# Reading a nanobody interface on a deoxynucleoside kinase domain

The target is a deoxynucleoside kinase domain-containing protein from Micrococcales, and the binder is a nanobody.

Target: MGAGATTVSNVILRRWDADPLLEDQIETNNPFFKDAQTDPERWAFSSQAHFLAASVERHARLRALLETTETDFVVEDRTPFEHHGAYVLSAYRLGHLSEREYELLTKLAREIEKQYLIPDLLVYREMTDEQLVERVLTRGRDGESADHGRLSSIHEAFEAFADKWDRSPLTRVPADLDVLDPDGEETLVHSLSTVLGSPKR

Starting nanobody: EVQLVESGGGLVQAGGSLGLSCSASGLNFKRYIMGWYRQAPGKQREFVARIVGERYTKYADTVKGRFTISRDNAKNTVYLQMNSLKPEDTAVYYCSSSNFLEPEYWGQGTLVTVSS

In silico complex, binder last:
Amino acid sequence: MGAGATTVSNVILRRWDADPLLEDQIETNNPFFKDAQTDPERWAFSSQAHFLAASVERHARLRALLETTETDFVVEDRTPFEHHGAYVLSAYRLGHLSEREYELLTKLAREIEKQYLIPDLLVYREMTDEQLVERVLTRGRDGESADHGRLSSIHEAFEAFADKWDRSPLTRVPADLDVLDPDGEETLVHSLSTVLGSPKR
Amino acid sequence: EVQLVESGGGLVQAGGSLGLSCSASGLNFKRYIMGWYRQAPGKQREFVARIVGERYTKYADTVKGRFTISRDNAKNTVYLQMNSLKPEDTAVYYCSSSNFLEPEYWGQGTLVTVSS
């Protein structure tokens, strides 16, 4: 969520020949998102179910883009797998989902994920809990909470997701690499060039 | 223990084709970027091809359009189809694997000789 994926994606889009599939309106388009922030035990299931459905729609856009793109690859700032693997898990650990609700969402996600394309490379931007809180407060997103307990829970769930990811190659971008700094950007570009090839510029 | 075993090398005439394969064991194959490198006598090892995930491929300029890398994750095998072979393609071909977090692994190599 606030892990800096958009910043890394923008570097890749500037430096390589790639098409974007970026989504920063997913919370705005979820009619349960704000309700789940204020009354999570009542609304978390509905909010998570909506995000799972939105992931299916987003994946259809990915398939269409891959069929028409003339670039070397497509860059997504999210994967459909992280929704169950991180967000649903976090909501369950916080007690916002009953056992039966978690089991149902797990079953649903498992069936949906069978049809998803596996990303060829997963780039995971590490952040500390402190960095995550600072970015949420600085961004000022409508409906987004700066609650340390929730942010720490989602951060831990994302770390578990990244640690367990075994469907394709994964690389980590260290929390202390300042990608907005020109030297940090060049460090990132150099690291990715061994995989993606030389940047276009 | 990680093991990469190449096969399919041999002697072929210029203009011919040859398919290499590399079986991987001791690793979670899907997590690895797989590649092919080659080393001609008296020269440094050079990049030939790489496949990231299931579909993203890169090739050295000298082989683009003639060579195709592919992988079969169910068989833990990566392939290099070499077409329109030239005498300068003569080399020992090495399979490689990498996942960013671990050392790169190498096979023992397979010799490809292209006669004129």

Numbering is sequential along each chain, with no antibody scheme. All structures and binding changes here come from computer prediction and scoring, not from the lab.

The target's site includes loops L117–L121 and W165–P169, strand residues F73 and T171, and a helix containing T194, V195 and L196. The nanobody's CDR1 lies against D166, R167 and P169, its CDR2 spans D120 and the helix, and F100 in CDR3 rests on T171 and V195. Mutations always refer to the nanobody, and each variant is compared with the current lead, initially the starting sequence.

## 1. R31L and V52H

Q: What do R31L in CDR1 and V52H in CDR2 do together?

A: The variant is predicted to bind far worse. In the lead, R31 packs against target D166 and V52 against V195; the variant has no reliable pose. A larger, polar histidine may suit V195 poorly, but the two effects cannot be separated.

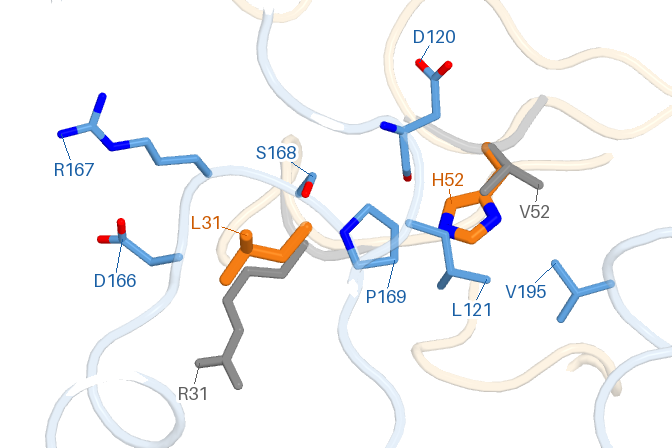
V52H and R31L overlaid on the earlier pose near target V195 and D166, with old side chains gray, new ones orange and target residues blue. Each close-up shows one of several predicted models, with close polar atoms joined by dashes; the text goes by what most predictions agree on, which may be fewer bonds.

## 2. G53N and R55A

Q: How do G53N and R55A, both in CDR2, fare?

A: They are predicted to be very harmful, and the binder's placement becomes uncertain. G53 makes a backbone-to-backbone hydrogen bond with target D120, while R55 forms a salt bridge with D120 and hydrogen-bonds to I118's backbone. Alanine can replace neither the charge nor the reach of arginine.

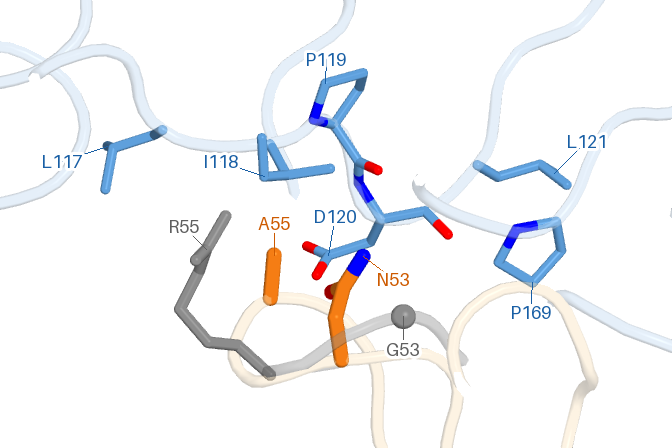
R55A and G53N on the earlier pose, beside target I118 and D120.

## 3. R31G and Y56F

Q: What happens with R31G and Y56F?

A: The pair is far inferior by the score, with no dependable pose. Y56 packs against target F73, D120 and L196 and hydrogen-bonds to L196's backbone. Phenylalanine lacks the hydroxyl that probably makes this bond, though removing the side chain against target D166 may also matter.

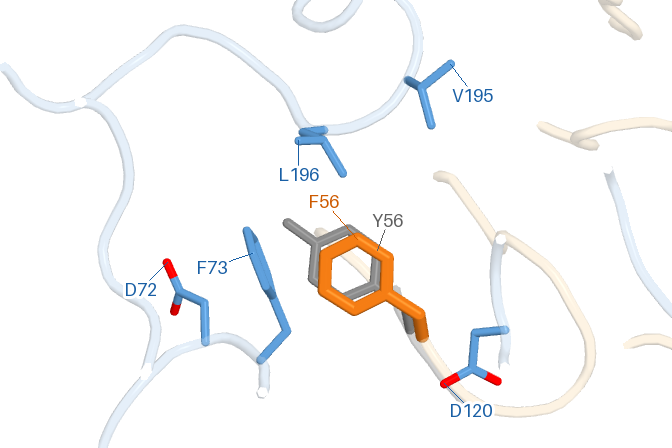
Y56F with target F73, D120 and L196.

## 4. R50K

Q: Can lysine stand in for arginine in R50K?

A: This CDR2 mutation alone is predicted to be very harmful. R50 hydrogen-bonds to the backbone of target T194 and packs on V195, whereas K50 yields no convincing complex. Charge is preserved, so arginine's length and flat, multi-donor tip are probably what count.

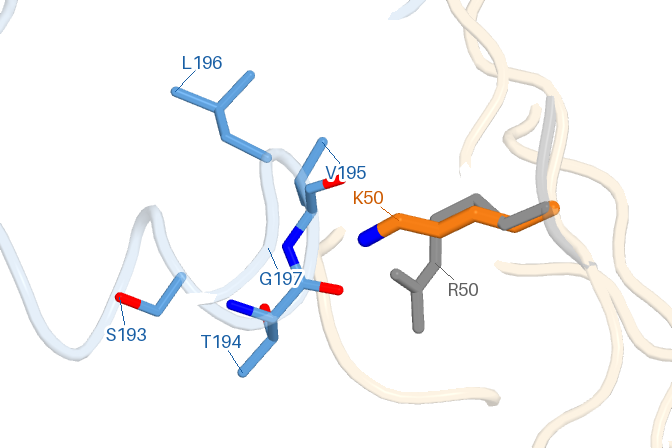
R50K on the earlier pose, near target T194 and V195.

## 5. K30S and E54Q

Q: What comes of pairing K30S with E54Q?

A: The variant is predicted to bind better and becomes the current lead. Contacts are unchanged: S30 packs on target R167, and Q54's backbone hydrogen-bonds to D120. Each mutation removes a charge near a like charge, so reduced repulsion is plausible, though neither can be credited alone.

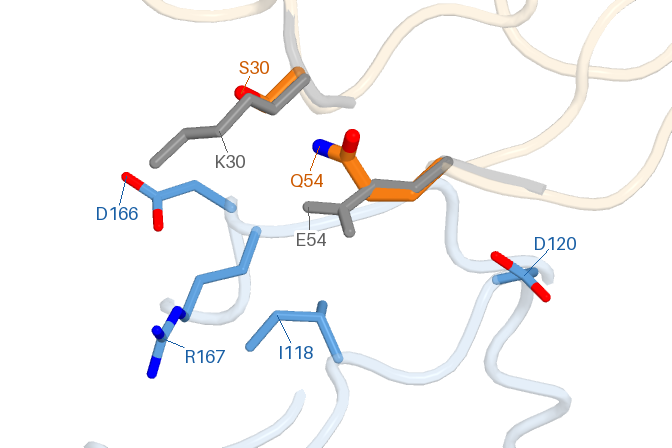
K30S and E54Q with target R167 and D120.

## 6. N28Y and V52R

Q: How does the lead respond to N28Y and V52R?

A: Predicted binding is much worse, and no clear pose emerges. N28 in CDR1 only grazes target D166, whereas V52 sits against V195. A long, charged arginine at that hydrophobic contact is the likelier culprit.

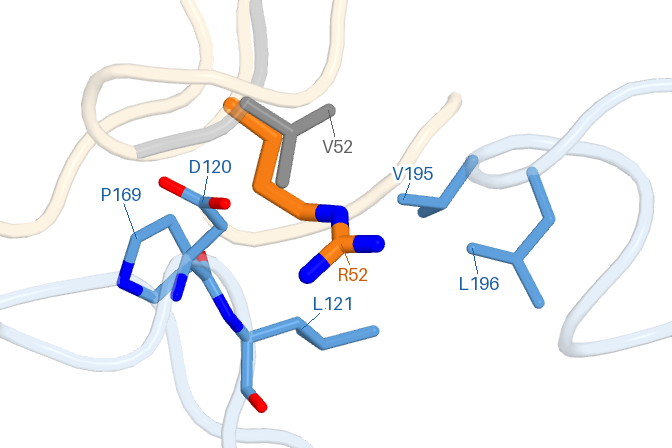
V52R on the earlier pose, near target L121 and V195.

## 7. R31T and K58L

Q: What is the effect of R31T with K58L in CDR2?

A: This variant is superior by the score, and both mutations are carried forward. T31 keeps the contact with target D166. K58 merely brushes V195, L196 and G197, while L58 packs against L196. That hydrophobic pairing may explain the gain, although it is not tested separately.

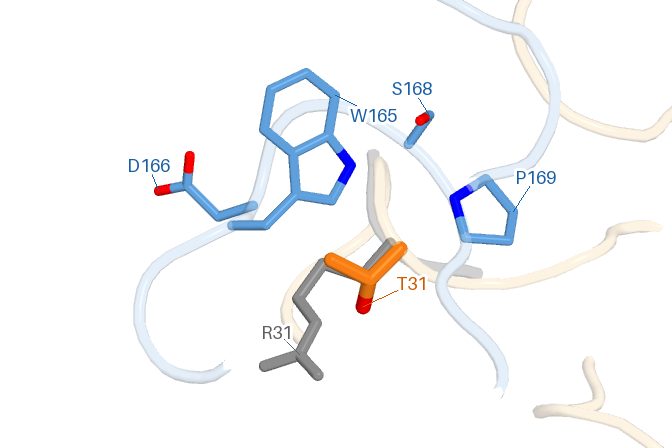
R31T with target W165, D166 and P169.

## 8. G53Y and Y56F

Q: What if G53Y accompanies Y56F?

A: The combination is predicted to be very harmful, leaving no trustworthy pose. It adds a ring where glycine's backbone meets target D120, and removes the tyrosine hydroxyl near L196. Crowding, a lost hydrogen bond or both could be responsible.

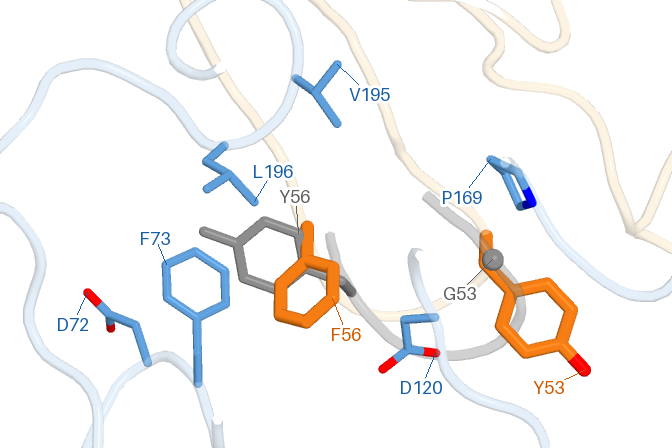
Y56F and G53Y with target F73, D120 and L196.

## 9. T31L and R55K

Q: Where do T31L and R55K take the design?

A: It ends up far inferior by the score. L31 still packs on target D166, and binder V52 gains a contact with L121. K55, however, keeps only its backbone hydrogen bond to D120, losing the salt bridge, the packing and the bond to I118. Those losses probably drive the drop.

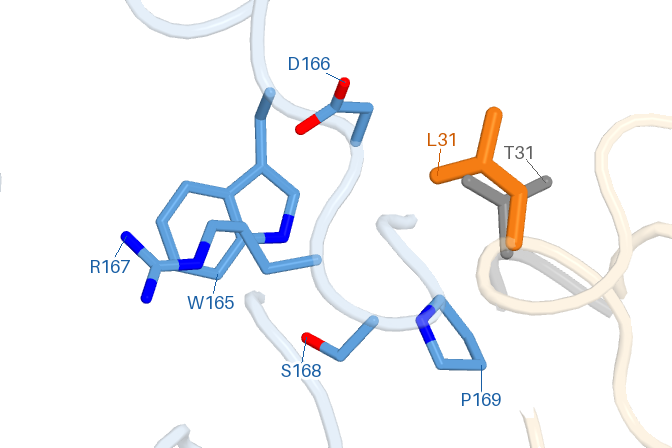
T31L with target D166, R167 and S168.

## 10. T31G and V52L

Q: How does T31G work with V52L?

A: The variant is predicted to bind worse. G31 only skims target D166, S168 and P169, though binder S30 gains a hydrogen bond to D166's backbone. L52 reaches D120 and L121 as well as V195. Lost packing at 31 or crowding at 52 may outweigh the added contacts.

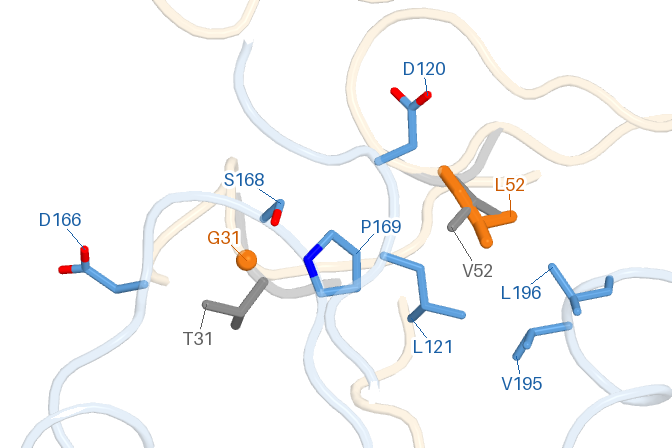
V52L and T31G with target L121, V195 and D166.

## 11. I33V

Q: What does trimming one carbon with I33V do?

A: This CDR1 mutation is predicted to be helpful and joins the current lead. Like isoleucine, V33 packs on target P169 and V195, and binder R50 regains the V195 contact it has in the starting design. The smaller side chain may let its neighbours settle closer.

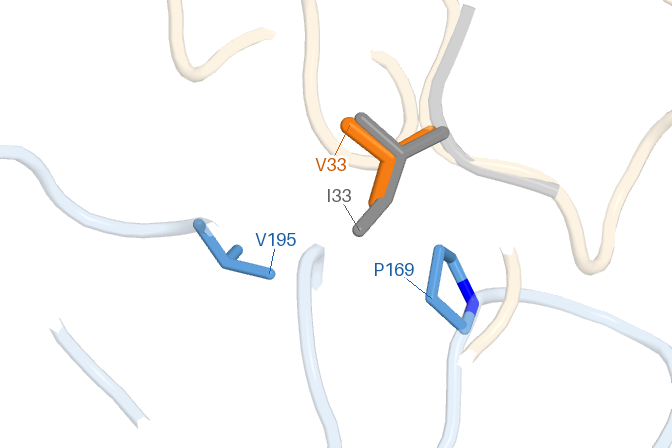
I33V with target P169 and V195.

## 12. S30N and G53F

Q: What follows from S30N and G53F?

A: The pair is predicted to bind far worse, with no well-defined complex. S30 lies against target R167 and G53 against D120. Every replacement of G53 so far has done badly, suggesting little room for a side chain, although each comes with a second mutation.

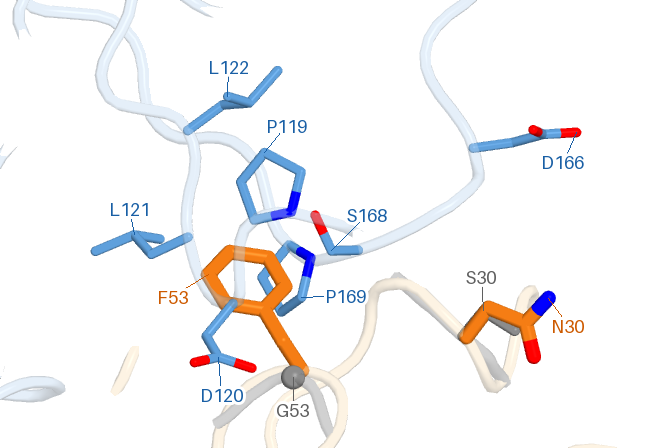
G53F and S30N on the earlier pose, near target D120, L121 and D166.

## 13. R55Y and Y56W

Q: How do the neighbouring mutations R55Y and Y56W perform?

A: By the score they are far inferior, and the pose is unresolved. In the current lead, R55 also packs on target L117, and Y56 on D72. Tyrosine cannot form R55's salt bridge with D120, and tryptophan may not reproduce Y56's fit against F73 and L196.

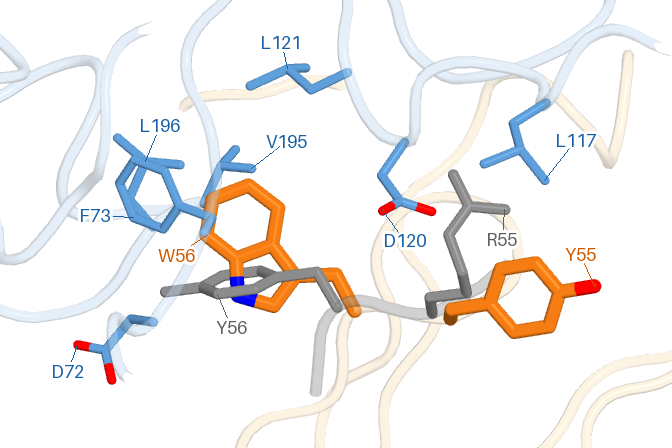
Y56W and R55Y with target F73, L117, D120 and L196.

## 14. V52I

Q: What does adding one carbon with V52I do?

A: It is predicted to be harmful. Isoleucine packs on target V195 just as valine does, so the contacts do not explain the loss. Together with the other larger residues tried here, it suggests a tight size limit.

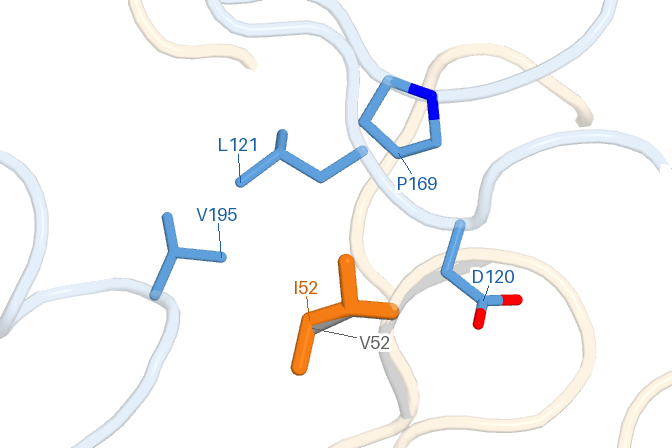
V52I with target L121, P169 and V195.

## 15. V52Y and R55K

Q: What about V52Y together with R55K?

A: The variant is predicted to bind much worse and cannot be placed reliably. Tyrosine probably crowds the contact with target V195, while lysine may again fail to match arginine's bonds to D120 and I118.

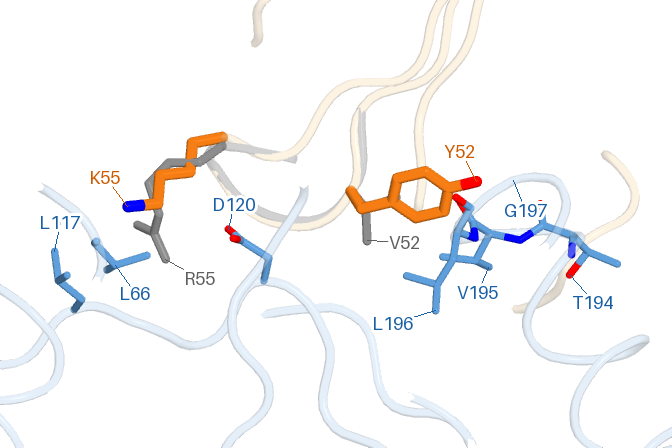
V52Y and R55K on the earlier pose, near target L117, D120 and V195.

## 16. F100R

Q: How does F100R in CDR3 change things?

A: The mutation is predicted to be very harmful. F100 packs against target L121, T171 and V195, and R100 gives no credible pose. This largely nonpolar patch probably suits an aromatic ring better than a charge.

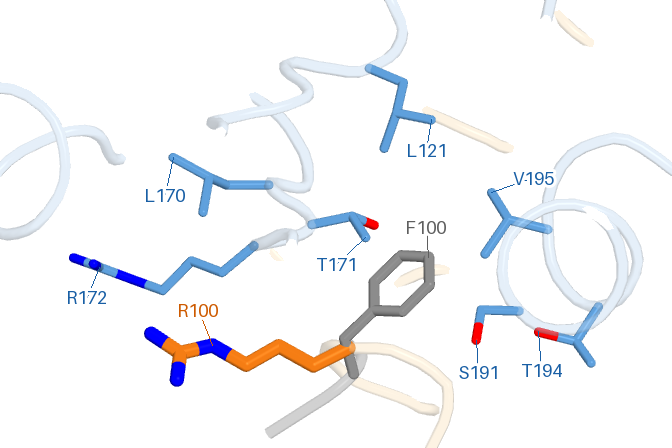
F100R on the earlier pose, near target L121, T171 and V195.

## What the target favors

The best design is variant 11, carrying K30S, R31T, I33V, E54Q and K58L. It is far superior to the start by the score, though its predicted interface is only moderately confident.

Final nanobody: EVQLVESGGGLVQAGGSLGLSCSASGLNFSTYVMGWYRQAPGKQREFVARIVGQRYTLYADTVKGRFTISRDNAKNTVYLQMNSLKPEDTAVYYCSSSNFLEPEYWGQGTLVTVSS

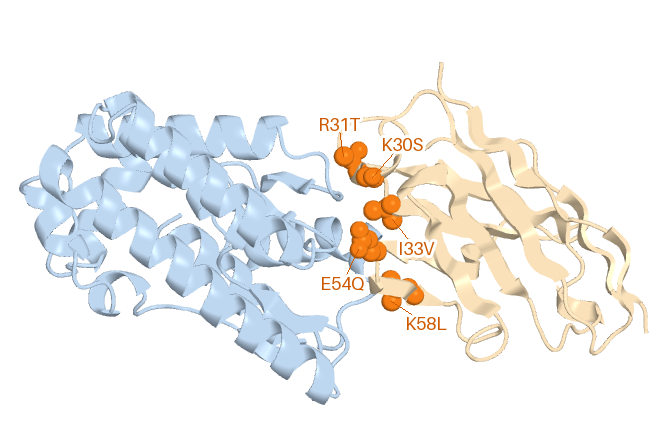
The final complex, with the target pale blue, the binder pale orange and side chains changed from the start as orange spheres.

The predictions favor a precise CDR2. Arginine at binder position 50 bonds to target T194's backbone, and arginine at 55 engages D120 and I118. Glycine at 53 meets D120 backbone to backbone, and tyrosine at 56 fits against F73 and L196. The evidence for 53, 55 and 56 comes from paired mutations.

Around target V195, the predictions favor compact valines at 33 and 52, phenylalanine at 100, and leucine at 58 against neighbouring L196. They also lean toward small polar residues at 30 and 31 and neutral glutamine at 54.

They disfavor lysine in place of R50 or R55, a side chain at 53, other aromatics at 56, anything larger than valine at 52, and arginine at 100.